# Reshaping a nanobody's interface with a bacterial glyoxalase

The target is a bacterial glyoxalase, and the binder is a 115-residue nanobody.

Target sequence: MSDLLFIAASPYQDDVLNLPVKDLDIAIPFYEDFMGFQVLERTEDPHKRAILWQQDVKIGLAENGGNPEEEGSYFKVSSVQAAFDFFSANGLKKCENASLSEQINDDGIFFIVAPDRLCYCFGEE

Starting nanobody: QLQLVESGGGLVQAGGSMRLSCAASRNIRGYELGWHRQAPGKQRELVAKISGGSTYYADSVKGRFTISRDNTKNTVYLQMNSLKVEDTAVYYCAADFEFFGRSYWGQGTQVTVSS

Folding the sequences together gives this model.
Amino acid sequence: MSDLLFIAASPYQDDVLNLPVKDLDIAIPFYEDFMGFQVLERTEDPHKRAILWQQDVKIGLAENGGNPEEEGSYFKVSSVQAAFDFFSANGLKKCENASLSEQINDDGIFFIVAPDRLCYCFGEE
Amino acid sequence: QLQLVESGGGLVQAGGSMRLSCAASRNIRGYELGWHRQAPGKQRELVAKISGGSTYYADSVKGRFTISRDNTKNTVYLQMNSLKVEDTAVYYCAADFEFFGRSYWGQGTQVTVSS
Repeated sequence: MSDLLFIAASPYQDDVLNLPVKDLDIAIPFYEDFMGFQVLERTEDPHKRAILWQQDVKIGLAENGGNPEEEGSYFKVSSVQAAFDFFSANGLKKCENASLSEQINDDGIFFIVAPDRLCYCFGEE
Repeated sequence: QLQLVESGGGLVQAGGSMRLSCAASRNIRGYELGWHRQAPGKQRELVAKISGGSTYYADSVKGRFTISRDNTKNTVYLQMNSLKVEDTAVYYCAADFEFFGRSYWGQGTQVTVSS
């Protein structure tokens, strides 16, 4: 619990602060309930957007017309095992429209796919 | 979107060695990465791939080619030793992320092995 630190977020495309979602209000609860993020701010112009954060790491969800099936973030964490245990304990494996890897793979990483289809990869490197 | 650019190809004599590089424009962590090749008049074939801690090599290159990756440089390599004339082809870098539903391909680099 206290041993997990989110260290950094890195985009798979352009910008982790503008990850595409179809409906911001539908997307946010997954991040709050299962990933431990909190909404830091919301804006409406030029499109709906929210900045979410956990510790000092920020991501953004935006109704920007992008394709969530090509977007996401790599998260550097202090312990990939602690992160995996954290998400397992939060019940993420039971979330109907999301997925958590069954185990940490041989590369020392695992994945979360959010209901909005954004993909998050977790590792220590 | 992820862009892949191959380099390091060229002309080499049979028995020689060559190292190909593939520079990715974005983070490659979590991708399965590979090299394919296409000889004139033939179908593109998988040469090598690297996923997690596992590697795969086509039978025609086992023991001669080595795939590797450097995640901090977003780069994939193919070390080619004991080159043969039949290794002549355009070599393509490919990246697959299971959850993105598509593959990314480079433009290719020509490798020509002369006897």

The target's site includes strand residues Tyr74, Phe111, Val113 and Cys119, helical Glu69 and Glu70, and loops bearing Tyr12, Gln13, Asp106, Asp107 and Glu125. Numbering runs sequentially along each chain, without an antibody scheme. All structures and binding effects here are computed, and none has been measured.

## Mutant 1

In p.Asn27Ser/p.Phe99Ile/p.Phe100Ile, the binder replaces an asparagine touching target Tyr12 and Tyr74, and two phenylalanines covering Phe111, Glu69 and their neighbors. Should it carry these swaps, predicted affinity will fall sharply. No reliable pose emerges, and no single swap can be blamed. The starting design remains the running best.

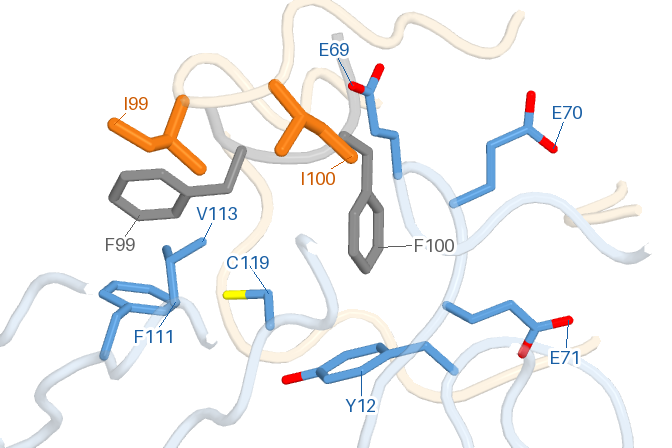
Swaps p.Phe99Ile/p.Phe100Ile overlaid on the earlier pose near target Tyr12, Glu69 and Phe111, with old side chains gray, new ones orange and target residues blue. In every panel, a dashed line is a polar contact in that particular model; the description keeps to bonds found in a majority of the models.

## Mutant 2

In CDR1, binder Arg26 touches target Tyr12 and Gln13 and forms a salt bridge with Asp14. For p.Arg26Asn, we'd expect stronger binding than the running best's. Asparagine keeps the packing and a hydrogen bond to Gln13's backbone but loses the bridge, so contacts don't explain the gain. The swap is carried forward.

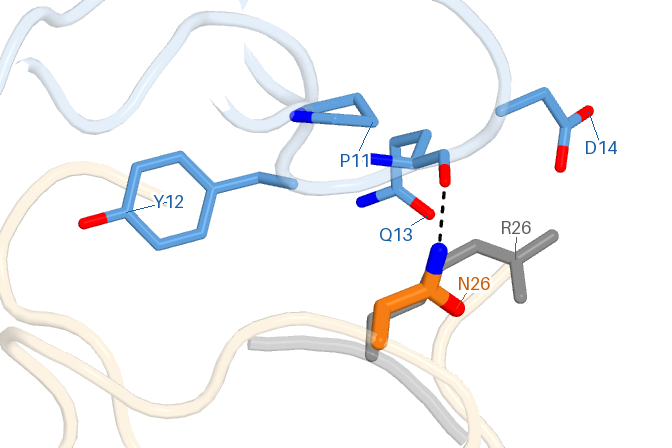
Swap p.Arg26Asn beside target Tyr12, Gln13 and Asp14.

## Mutant 3

Binder Gly30 grazes target Tyr12, Ile109, Phe111 and Cys121. Here's what p.Gly30Pro does: it greatly lowers predicted affinity. Proline rests against Tyr12, but binder Asn27, Arg29 and Tyr31 lose contacts with that residue, suggesting the loop needs glycine's small size or flexibility.

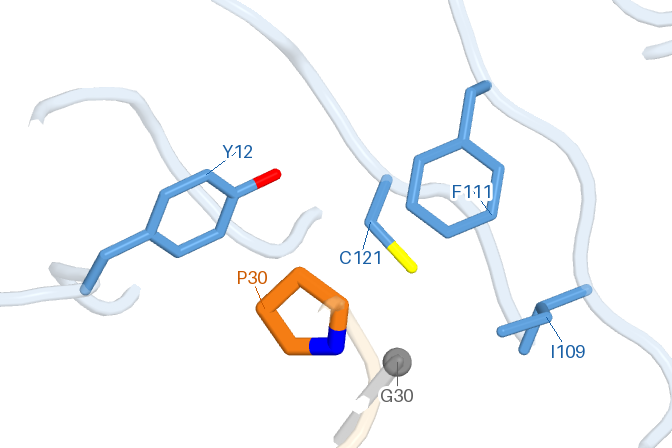
Swap p.Gly30Pro among target Tyr12, Ile109, Phe111 and Cys121.

## Mutant 4

Binder Arg29 lies against target Tyr74, pairs with Glu125 and hydrogen-bonds through its backbone to Tyr12. Modeled binding of p.Arg29Leu versus the running best: weaker. Leucine keeps both tyrosine contacts but loses the salt bridge, and binder Gly52 releases target Asp107. These acidic surroundings may prefer a positive residue.

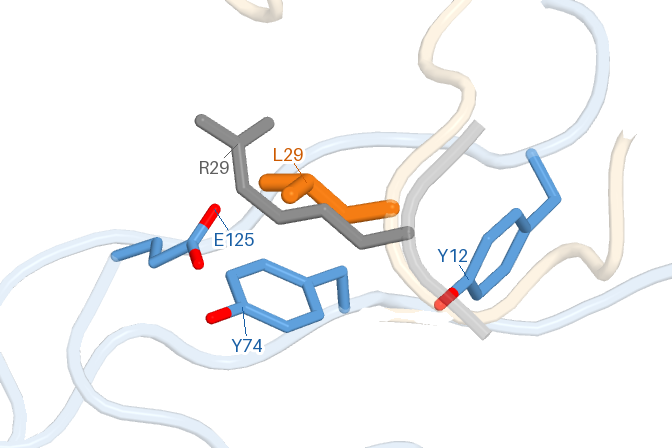
Swap p.Arg29Leu near target Tyr12, Tyr74 and Glu125.

## Mutant 5

In CDR3, binder Phe100 contacts target Tyr12 and Glu69 through Glu71. Compared with the running best, p.Phe100Tyr is predicted to reduce affinity severely. Tyrosine keeps Glu69 and hydrogen-bonds to target Arg117, while binder Phe97 leaves target Phe111. Satisfying the hydroxyl may pull the loop from its hydrophobic seat.

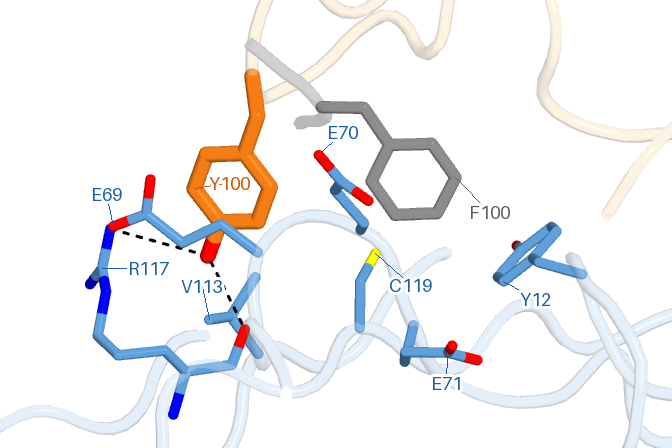
Swap p.Phe100Tyr with target Tyr12, Glu69 and Arg117.

## Mutant 6

Binder Asn26, Asn27 and Tyr31 all touch target Tyr12. With p.Asn26Leu/p.Asn27Leu/p.Tyr31Phe on the binder, expected binding is down. Positions 27 and 31 keep their packing, but Leu26 loses Tyr12 and the hydrogen bond to target Gln13. That loss may contribute, though no swap is isolated.

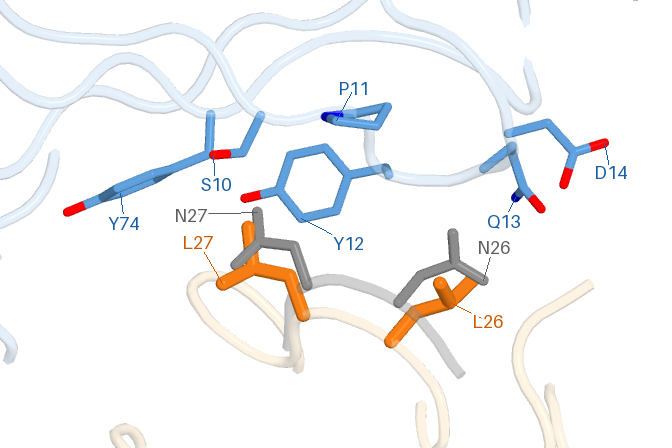
Swaps p.Asn26Leu/p.Asn27Leu beside target Tyr12, Gln13 and Tyr74.

## Mutant 7

Binder Gly30 sits lightly against target Tyr12 and Phe111. Should the binder carry p.Gly30Asn, computed affinity will fall steeply. The mutant cannot be placed with confidence, perhaps because this snug, largely nonpolar spot leaves little room for a side chain.

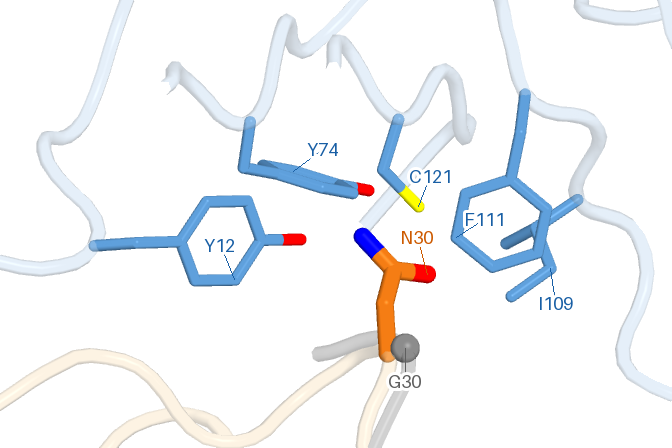
Swap p.Gly30Asn overlaid on the earlier pose near target Tyr12, Tyr74 and Phe111.

## Mutant 8

In CDR2, binder Gly53 just brushes target Asp107. For p.Gly53Pro, we'd expect binding on par with the running best's. Proline reaches target Asp106, apparently to little benefit, and is not kept.

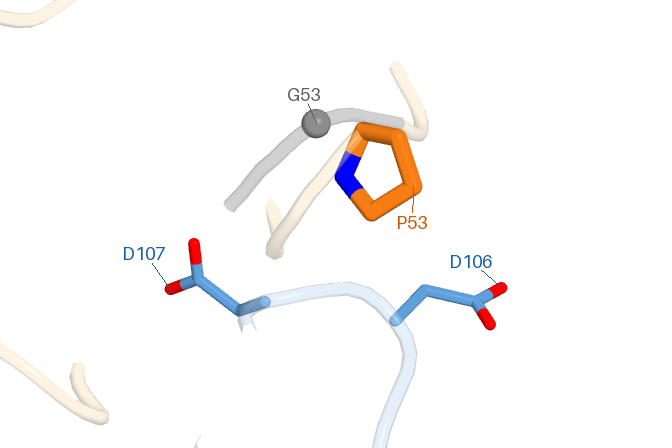
Swap p.Gly53Pro beside target Asp106 and Asp107.

## Mutant 9

Binder Arg29 pairs with target Glu125, Gly52 bonds to target Asp107, and Phe97 contacts target Tyr12, Phe111 and Cys119. Here's what p.Arg29Leu/p.Gly52His/p.Phe97Leu does: it drastically lowers predicted affinity. No dependable pose results. Leu29 is already unfavorable alone, and the other swaps' shares are unknown.

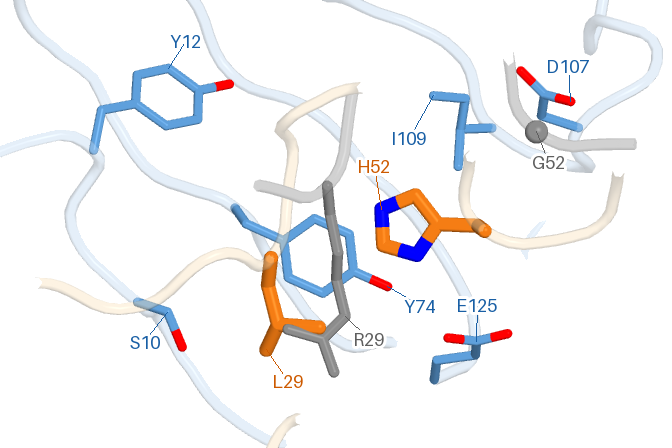
Swaps p.Arg29Leu/p.Gly52His near target Tyr74, Asp107 and Glu125.

## Mutant 10

Binder Glu32 has no steady partner, while Ser51 and Gly53 skim target Asp107. Modeled binding of p.Glu32Lys/p.Ser51Gly/p.Gly53Arg versus the running best: stronger. Arg53 lies against Asp107 and bonds to it through its backbone, and binder Ser54 adds a hydrogen bond; Lys32 and Gly51 only graze it. Added positive charge plausibly suits this acidic loop, though credit belongs to the group. All three swaps are carried forward.

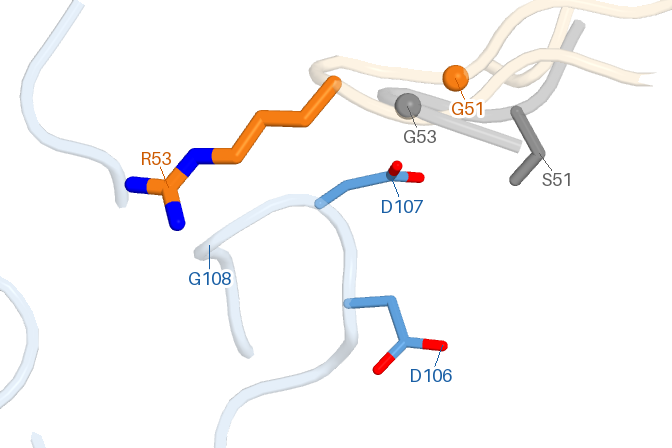
Swaps p.Ser51Gly/p.Gly53Arg beside target Asp106, Asp107 and Gly108.

## Mutant 11

Binder Phe99 covers target Phe111, Val113 and Cys119. Compared with the running best, p.Phe99Pro is predicted to enhance affinity. Proline retains Phe111 and Cys119, while binder Asn27 gains a bond to target Ser10's backbone and Lys32 pairs with target Asp106. A stiffer CDR3 may seat the whole binder better. This becomes the running best.

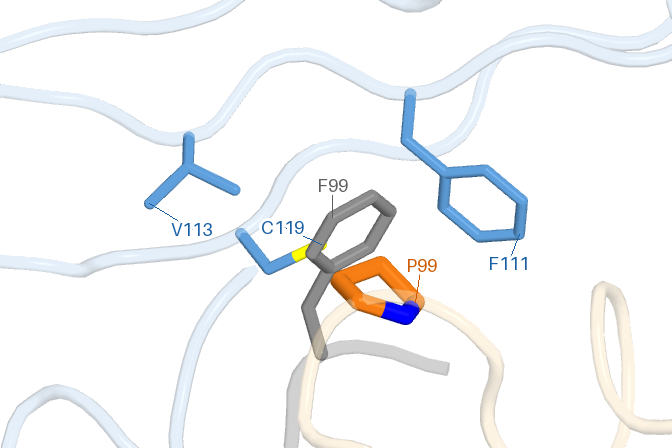
Swap p.Phe99Pro against target Phe111, Val113 and Cys119.

## Mutant 12

Binder Gly52 hydrogen-bonds to target Asp107 through its backbone. With p.Gly52Leu on the binder, expected binding is about flat. Leucine keeps that bond and adds packing against Asp107, which seems to offer little. Glycine stays.

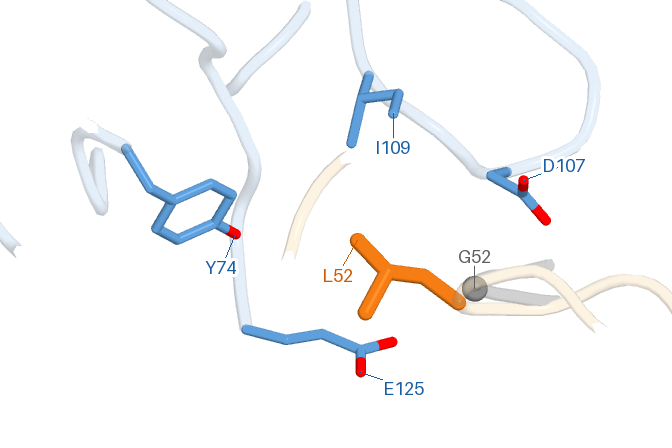
Swap p.Gly52Leu near target Asp107, Ile109 and Glu125.

## Mutant 13

Binder Asn26 bonds to target Tyr12 and Gln13, while Pro99 and Phe100 together cover target Phe111, Cys119 and Glu69. Should the binder carry p.Asn26Val/p.Pro99Leu/p.Phe100Tyr, predicted affinity will fall sharply. Packing survives, but Val26 loses the hydrogen bonds, and binder Lys32 and Arg102 lose salt bridges. Tyr100 again bonds to target Arg117 and, given its earlier result, probably contributes.

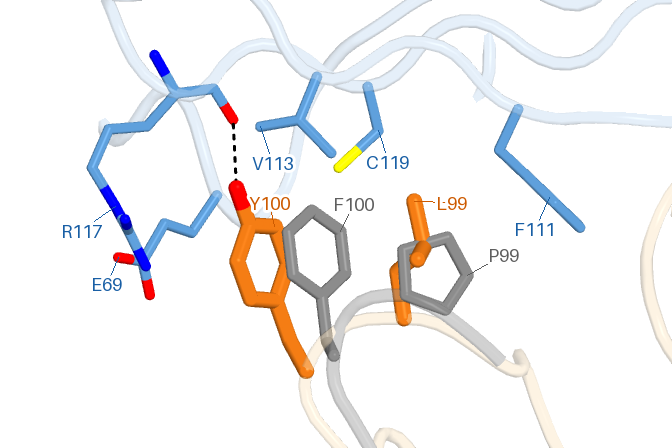
Swaps p.Pro99Leu/p.Phe100Tyr with target Glu69, Phe111 and Arg117.

## Mutant 14

Binder Gly52 meets target Asp107 with its backbone alone. For p.Gly52Arg, we'd expect far weaker binding than the running best's. Arginine adds contacts with Asp107 and a salt bridge to target Glu125, while binder Asn27 loses target Ser10. The contacts don't explain so large a drop.

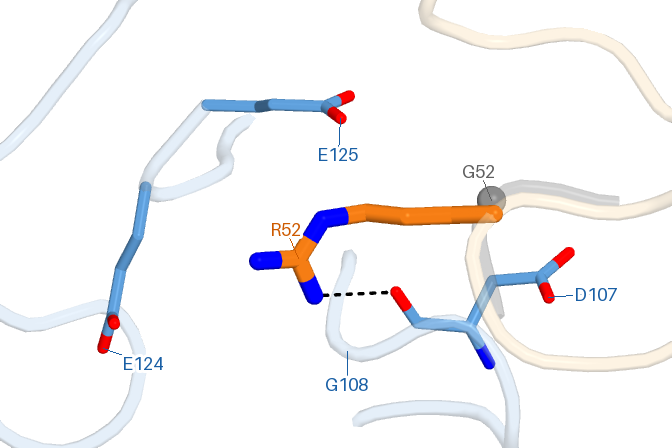
Swap p.Gly52Arg near target Asp107 and Glu125.

## Mutant 15

Binder Asn27 bonds to the target backbone at Ser10 and Pro11, Ser54 bonds to target Asp107, and Phe100 touches target Glu69 and Cys119. Here's what p.Asn27Asp/p.Ser54Tyr/p.Phe100Leu does: it lowers computed affinity. The new residues merely rest against target Tyr12, Asp106 and Glu69, respectively. The missing hydrogen bonds are a likely cost.

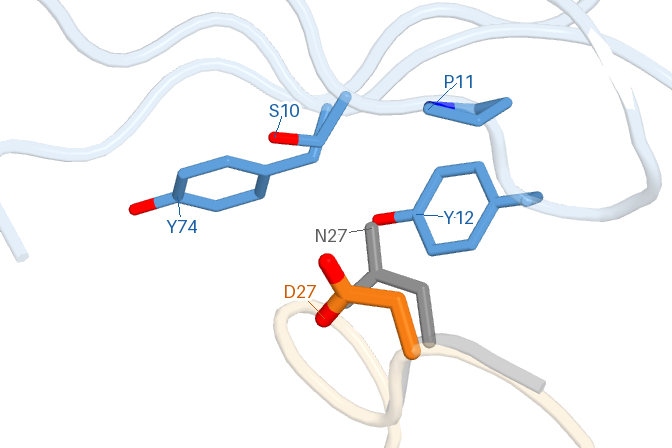
Swap p.Asn27Asp beside target Ser10, Pro11 and Tyr12.

## Mutant 16

Binder Gly30 brushes target Tyr12, Gly51 skims target Asp107, and Pro99 contacts target Phe111 and Cys119. Modeled binding of p.Gly30Thr/p.Gly51Arg/p.Pro99Val versus the running best: much weaker. Positions 51 and 99 keep their partners. Thr30 presses into target Tyr12, Tyr74, Phe111 and Cys121, while binder Asn27 and Arg29 lose contacts with Tyr12. Crowding at 30 is plausible, though not isolated here.

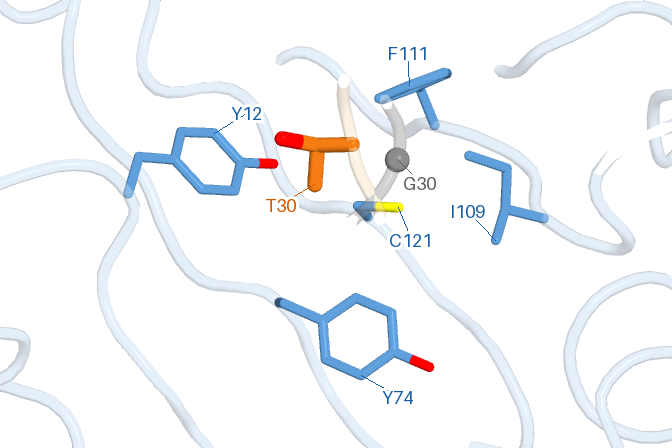
Swap p.Gly30Thr among target Tyr12, Tyr74, Phe111 and Cys121.

## Mutant 17

Binder Arg29 now contacts target Tyr12 and Tyr74 without a salt bridge. Compared with the running best, p.Arg29Trp is predicted to reduce affinity. Tryptophan keeps both and touches target Glu125, but binder Ser54 loses its backbone bond to target Asp107. Arginine's charge may help even without direct pairing.

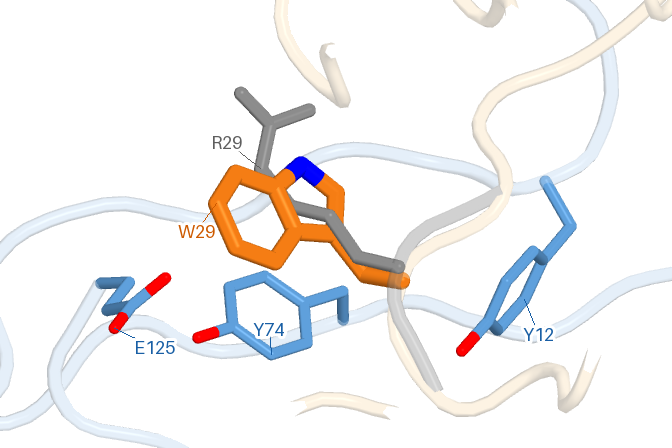
Swap p.Arg29Trp near target Tyr12, Tyr74 and Glu125.

## Mutant 18

Binder Phe100 leans on target Glu69 and Cys119. With p.Phe100Leu on the binder, expected binding is roughly flat. Leucine keeps both contacts, suggesting that the ring is dispensable and that mutant 15's loss involves its other swaps. Phenylalanine stays.

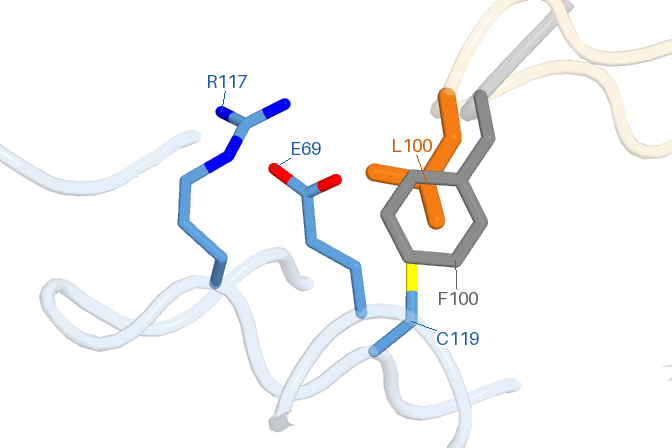
Swap p.Phe100Leu beside target Glu69, Arg117 and Cys119.

## What this target wants

The overall best is mutant 11, carrying p.Arg26Asn/p.Glu32Lys/p.Ser51Gly/p.Gly53Arg/p.Phe99Pro. Its interface is confidently modeled, and it is predicted to bind far better than the starting nanobody.

Final sequence: QLQLVESGGGLVQAGGSMRLSCAASNNIRGYKLGWHRQAPGKQRELVAKIGGRSTYYADSVKGRFTISRDNTKNTVYLQMNSLKVEDTAVYYCAADFEPFGRSYWGQGTQVTVSS

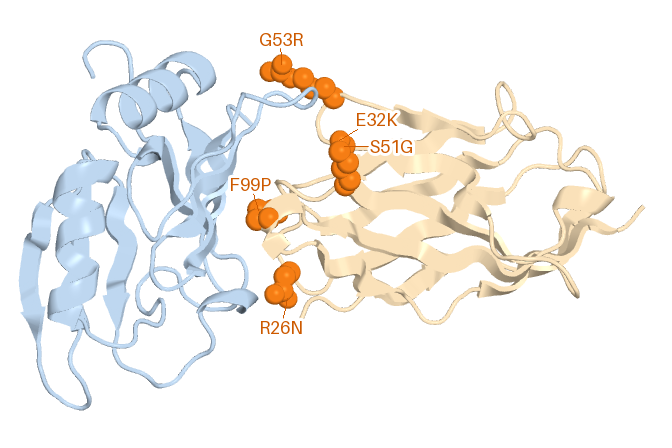
The final complex, with the target pale blue, the binder pale orange and side chains that differ from the start as orange spheres.

In CDR1, the predictions favor a close fit around target Tyr12: hydrogen-bonding asparagines at binder positions 26 and 27, arginine at 29 and glycine at 30. Facing target Asp106 and Asp107, they favor positive Lys32 and Arg53, introduced together with Gly51, supported by hydrogen bonds from Ser54 and the backbone at 52. In CDR3, they favor nonpolar cover for target Phe111 and Cys119, supplied by binder Phe97, Pro99 and either phenylalanine or leucine at 100.

The predictions argue against replacing binder Gly30, putting hydrophobic residues at 29, or using arginine at 52 or tyrosine at 100. Those last two gain polar contacts yet fare much worse, so judge each new contact by what happens across the whole interface.